The target is the DNA sulfur modification protein DndE from Actinomycetes.

Target sequence: MSTRSTKSAKTTPLASVVPPPEMVRLGSDVRDNLTTLKRRTGIVNSNVLCRWALCRSLAEPSAPTSPPAQDTAVEIAWKVFSGAGGDLYWWLLKMHCHQLGMPLDEGTLQGQLRWHIARGASYLVGDKEMRDATSLANLVVLADAQ

Starting binder: MSDDDVLDMILRAIVRILKGYGLKPEDARELERFVRALKSDPSLSDEEKERELIRKAKELMERMEER

Here is the predicted structure of the unmutated complex.
């Protein structure tokens, strides 16, 4: 009954010092979807596709509700996964989790990372077309007007 | 599909998340123009483009927290 005193908007993702994991571990569901995406896109690097999957899932306001496969079929070092963008992806995850009222502890963040990449890979396989920045900007403008 | 599609996904995620922190339409428009400029710049590698987008996103977040 007693956890109310400090869950304010003042606890920001910038204040969190929880580091990213050393390894990103993903299941056979992601492996299979990566195989499809590599064939469709010509992108051979799993790290690029996994970053894309994470961002695709984070573009949805809700947290994933379908559990990912529980095995480990893909392992990517965090530095390889994140590439030049390292801070951004961990930041975005923290901000997303904070917006949903989730704790920003290591276990929660690592779980959400796995769930989001899995959902994102599934969504990318289901998407028939990708749009350029102009198309994305139009979606942003329309969303703001509504 | 291309590495430019990755920038579009990053932008989409950034905008949706930052709207919960008070991102103004002008800021979203500025960010979209910034991404369009990154995609058009032949002097930047794909990694450099991602790094520049990250820098821009962090600047926006810091500005929004100062309000």
């Amino acid at each position: 009954m007693s956890t109310r005193s400090t869950k304010s908007a003042k606890t920001t993702p910038l204040a969190s010092v929880v580091p990213p994991p050393e390894m990103v571990r993903l299941g056979s569901d992601v492996r299979d979807n990566l195989t499809t995406l590599k064939r469709r896109t010509g992108i051979v690097n799993s790290n690029v596709l996994c970053r894309w999957a994470l961002c695709r899932s984070l573009a949805e306001p809700s947290a994933p509700t379908s559990p990912p496969a529980q095995d480990t079929a893909v392992e990517i070092a965090w530095k390889v996964f994140s590439g030049a963008g390292g801070d951004l992806y961990w930041w975005l995850l923290k901000m997303h989790c904070h917006q949903l009222g989730m704790p920003l502890d290591e276990g929660t963040l690592q779980g959400q990372l796995r769930w989001h990449i899995a959902r994102g890979a599934s969504y990318l396989v289901g998407d028939k077309e990708m749009r350029d920045a102009t198309s994305l900007a139009n979606l942003v403008v329309l969303a703001d007007a509504q | 599909m291309s590495d430019d599609d990755v920038l579009d996904m990053i932008l989409r995620a950034i905008v949706r998340i930052l709207k919960g922190y008070g991102l103004k339409p002008e800021d979203a428009r500025e960010l979209e123009r910034f991404v369009r400029a990154l995609k058009s710049d032949p002097s930047l590698s794909d990694e450099e483009k991602e790094r520049e987008l990250i820098r821009k996103a962090k600047e926006l977040m810091e500005r929004m927290e100062e309000r």

All structures and binding outcomes here are computed predictions, with no measurements behind them.

The first candidate combined M1F and M61H. Binder M1 lay against target T41 and W52, and M61 against target L14, W91 and M95. The pair greatly improved predicted binding and became the baseline. In a shifted pose, F1 added target L124, while H61 kept W91 and M95 but left L14. The phenyl ring may have filled its hydrophobic patch better, though neither substitution was tested alone.

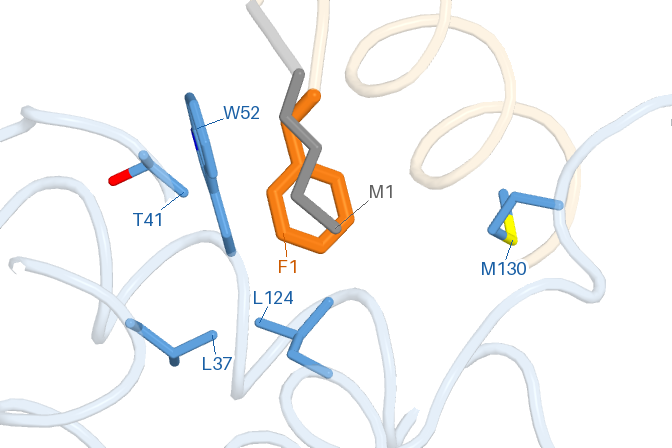
M1F near target T41, W52 and L124, with the old side chain gray, the new one orange and target residues blue. Dashes in these pictures mark polar contacts in a single prediction; the text goes by what most predictions agree on, which may be fewer bonds.

Next came R55Y and A57H. Binder R55 grazed target L88, and A57 rested on target W91. The predicted outcome was a large loss. No reliable pose emerged to explain it, although histidine may have been too bulky beside W91.

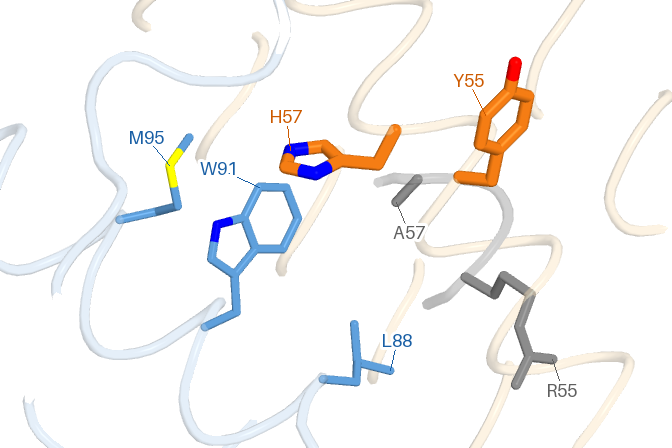
A57H and R55Y near target L88, W91 and M95.

M9R, R12F and Y21L came together. Binder M9 touched target W52, R56 and M130; R12 sat by target R56 and A59; and Y21 lay along target M95, H98 and Q99, hydrogen bonding to each. Given these substitutions, the binder was expected to bind far worse. Its placement was uncertain, but putting a positive charge beside R56 and removing the tyrosine's hydrogen bonds were both plausible costs.

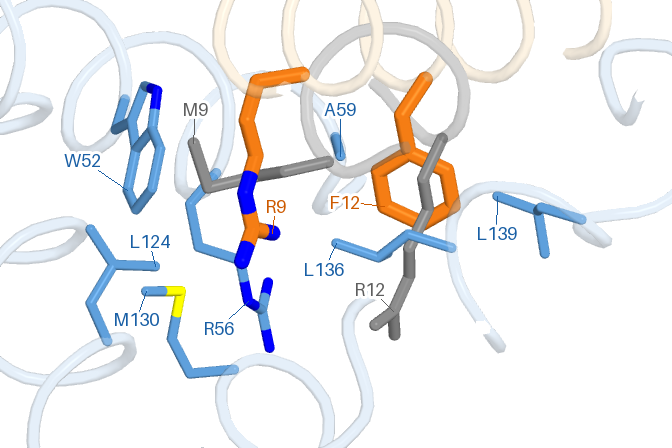
M9R and R12F near target W52, R56, A59 and M130.

V6A and I10V trimmed binder residues that touched target W52 and C55, respectively. This candidate was predicted to perform like the baseline and was not kept. Both smaller side chains retained their partners, suggesting some latitude in size.

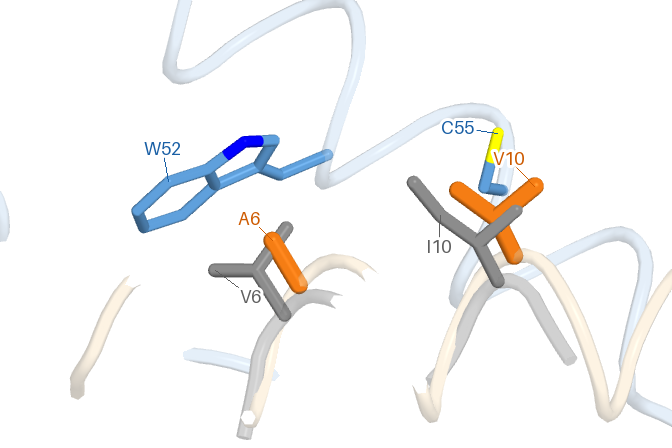
I10V and V6A beside target W52 and C55.

E50Y replaced a binder glutamate that formed a salt bridge with target R51 and hydrogen bonds to target W52 and Y89. The computed effect on binding was unfavorable. The pose moved, and tyrosine lay against target A84, G85 and L88 instead. That packing apparently could not repay the lost charge pair and hydrogen bonds.

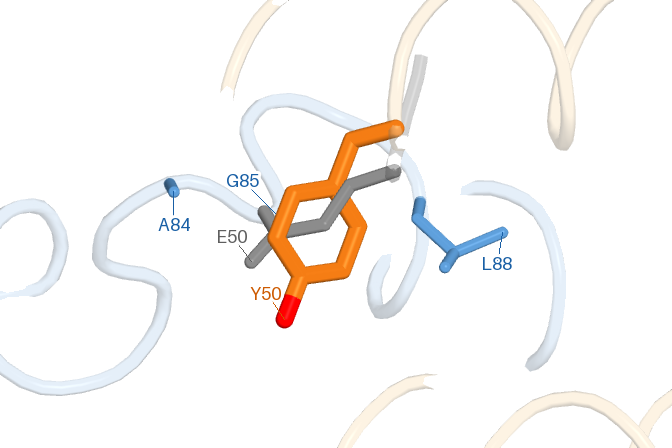
E50Y near target A84, G85 and L88, with the old binder laid onto the new pose.

G20Y added a ring where binder glycine only brushed target Q99. It severely impaired predicted binding. Y20 reached target P61 and Q99, but the binder shifted and its A13 left target L58 and A59. The bulk probably kept the first helix from seating as before.

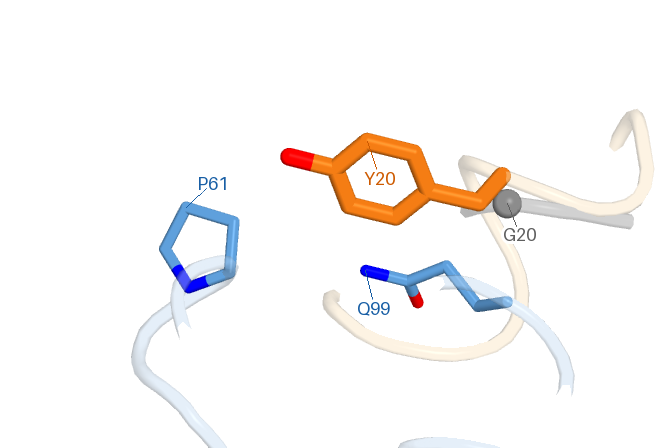
G20Y near target P61 and Q99, with the old binder laid onto the new pose.

R12W was paired with H61F. Binder R12 touched target A59, close to the like charge of target R56, while H61 contacted target W91 and M95. The modelled result was a large loss. W12 met target R56, A59 and V140, and F61 added target L14, but the pose changed and binder A13 again left target L58 and A59. Any relief of repulsion was perhaps outweighed by poorer seating.

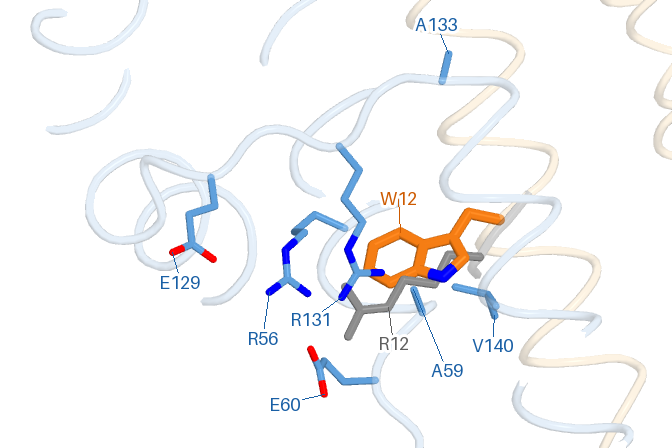
R12W near target R56, A59 and V140.

K58T shortened a binder lysine that lay on target W91. With threonine there, the binder was expected to bind much worse. T58 touched target L14 instead, and in the altered pose binder E50 lost its salt bridge to target R51. Lysine's long hydrocarbon stem likely covered the indole ring in a way threonine could not.

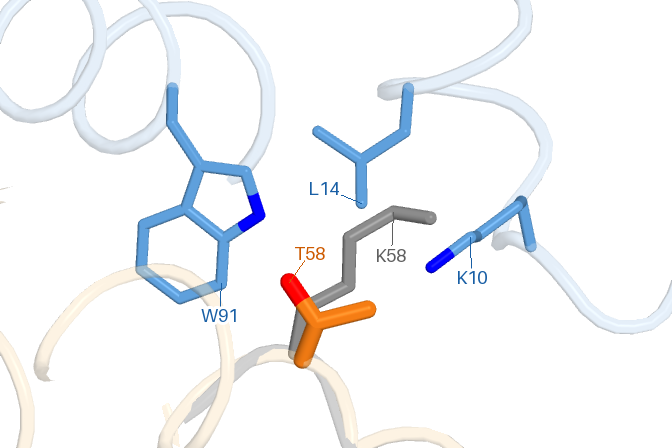
K58T near target L14 and W91, with the old binder laid onto the new pose.

R51S changed the binder's own R51, which rested against target A84 and G85. This candidate outperformed the baseline in the predictions and replaced it. Serine only skimmed that loop and target L88 and Y89, and binder E50 lost its hydrogen bond to Y89. The contacts did not explain the gain.

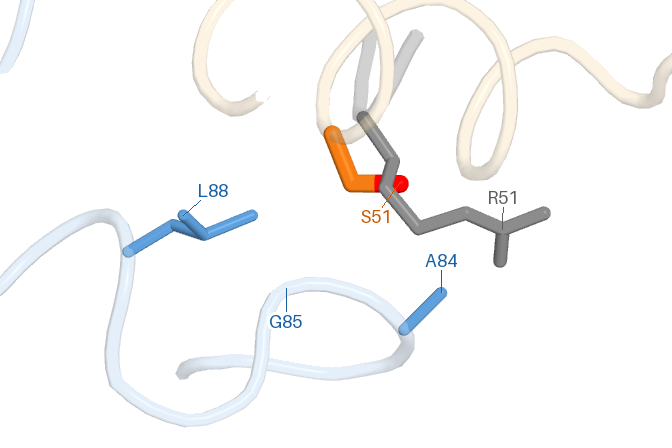
R51S near target A84, G85 and L88.

The next candidate combined V6L, R16N and the reversal S51R. Binder V6 touched target W52, and S51 skimmed the target's A84 region. Binder R16 lay along target A59 to P61, hydrogen bonding to H96 and the backbone of L58, A59 and E60. The predicted effect was favorable, and all three substitutions entered the baseline.

In the shifted pose, L6 kept W52, N16 retained the backbone bonds to L58 and E60, and the restored arginine contacted target A84, G85 and L88. Binder M9 and A13 also gained target C55. A compact amide may have let the helix settle better, but the credit could not be divided.

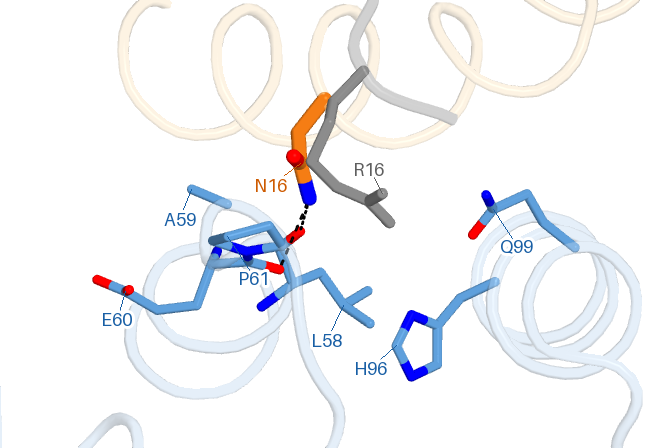
R16N near target L58, A59, E60 and H96.

L11K, A13P and E32N followed. Binder L11 and E32 both touched target L139, and A13 nestled against target C55 and L58. The trio sharply weakened predicted binding. K11 and N32 made no lasting target contact, while P13 added target A59 in a changed pose. Proline lacks the backbone NH for a helical hydrogen bond, so helix distortion may have compounded the loss of L139.

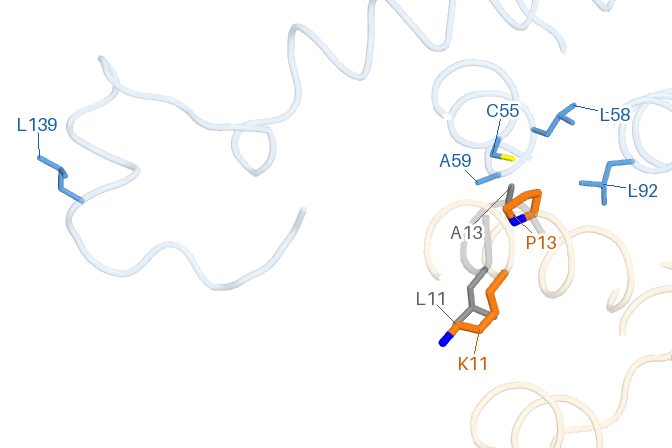
A13P and L11K near target C55, L58, A59 and L139.

D8F, A13T and I17T were tried together. Binder D8 had no stable partner, A13 met target C55 and L58, and I17 sat among target L58, L92, M95 and H96. The computed outcome was a large loss. F8 grazed target V140, and T13 hydrogen bonded to the C55 backbone and touched L58 and L92, but T17 kept only M95. The binder moved, and its N16 lost its backbone bonds. Threonine was probably too small and polar for the site around position 17.

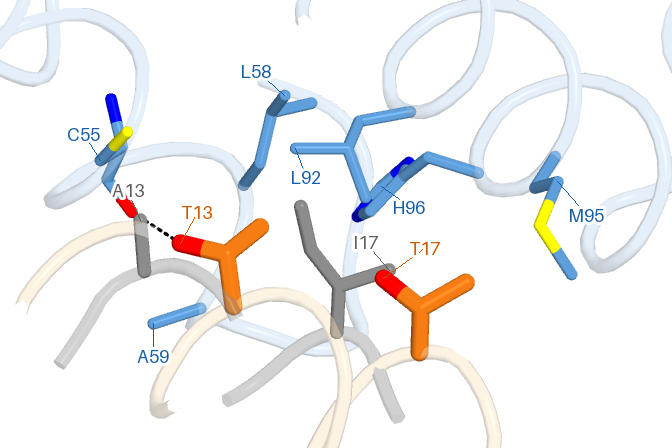
I17T and A13T near target C55, L58, L92 and M95.

D8N, R12D and R29D altered binder residues with little target contact: only R12 brushed target A59 and T134. Given these changes, the binder was predicted to bind far worse. The new residues were similarly uninvolved, yet the pose shifted and binder M9 left target C55 and R56. Direct contacts offered no explanation; the charge reversals may have disturbed the binder itself.

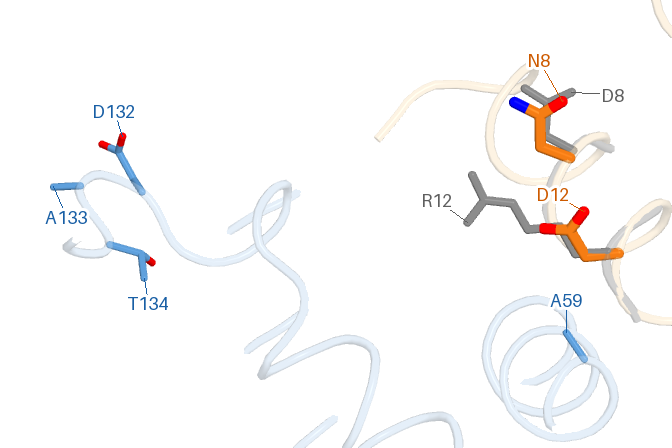
R12D and D8N near target A59 and T134.

D8M and A13P changed the binder's unengaged aspartate and its alanine against target C55 and L58. This candidate fell far below the baseline in the predictions. M8 reached target V140, but P13 traded C55 for A59, and as the pose moved, binder N16 lost its bonds to target L58 and E60. Helix distortion by proline was again a plausible cause.

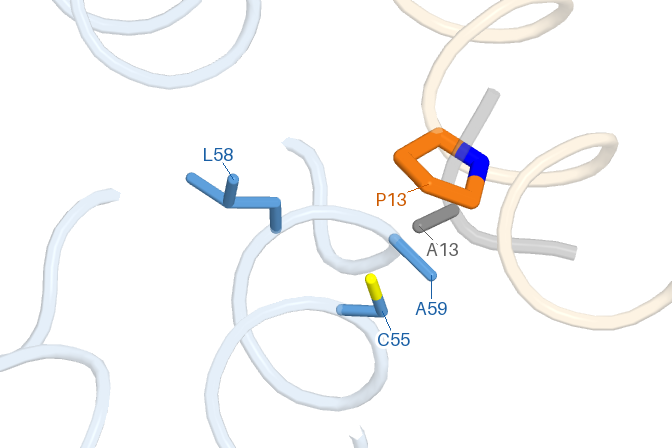
A13P near target C55, L58 and A59.

S2R, Y21K and E32M came next. Binder S2 grazed target W52, Y21 contacted target M95, H98 and Q99, and E32 touched target L139. The predicted effect on binding was unfavorable. R2 stayed peripheral and M32 switched to target V140. K21 hydrogen bonded to H98 but lacked tyrosine's bonds to the M95 and Q99 backbone and its broad ring, which may account for the loss.

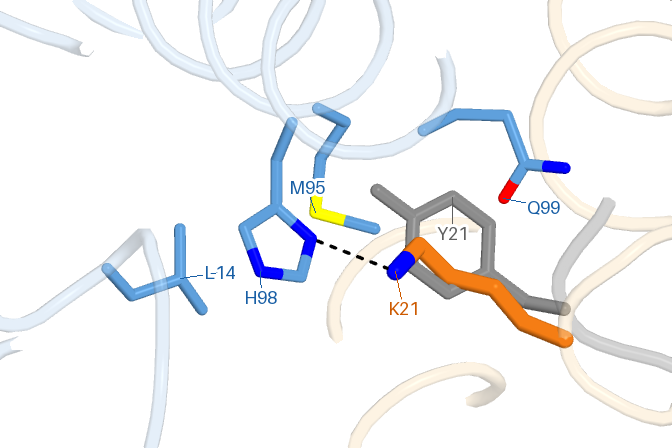
Y21K near target M95, H98 and Q99.

K58R exchanged the binder lysine on target W91 for another long, positive residue. It left predicted binding about the same and was not adopted. Despite a pose shift, arginine kept W91 and added target L88, consistent with a need for reach at this position.

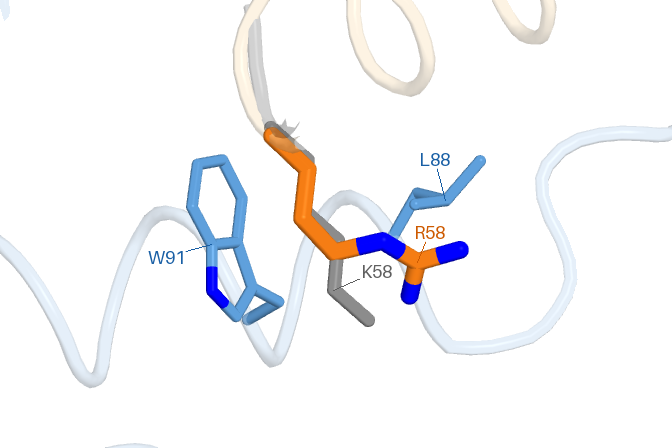
K58R beside target L88 and W91.

The best design was the tenth candidate, carrying M1F, V6L, R16N and M61H relative to the start. It was predicted to bind far better than the starting binder, with a confidently modelled interface.

Final binder: FSDDDLLDMILRAIVNILKGYGLKPEDARELERFVRALKSDPSLSDEEKERELIRKAKELHERMEER

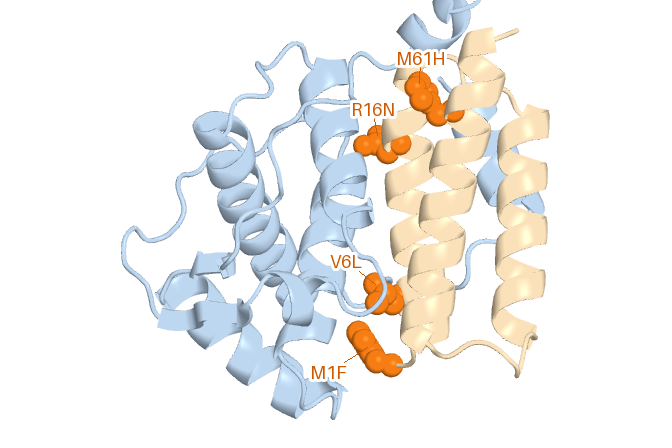
The final complex, with the target pale blue, the binder pale orange and side chains that differ from the start as orange spheres.

For this target, the predictions favor hydrophobic binder residues at positions 1, 6, 9 and 10 around target W52 and C55, with some freedom of size at 6 and 10. They favor alanine at 13 and isoleucine at 17 against target L58, asparagine at 16 bonding to the target backbone, and tyrosine at 21 beside target M95, H98 and Q99. Most of these preferences rest on grouped substitutions.

Single substitutions give firmer evidence for glutamate at binder position 50, paired with target R51, and lysine or arginine at 58 over target W91, which binder I54, A57 and H61 also cover. The predictions disfavor a bulky ring at 20 or 50 and a short side chain at 58. Less directly, they argue against proline or threonine at 13, a small polar residue at 17, and aromatic or acidic replacements for binder R12.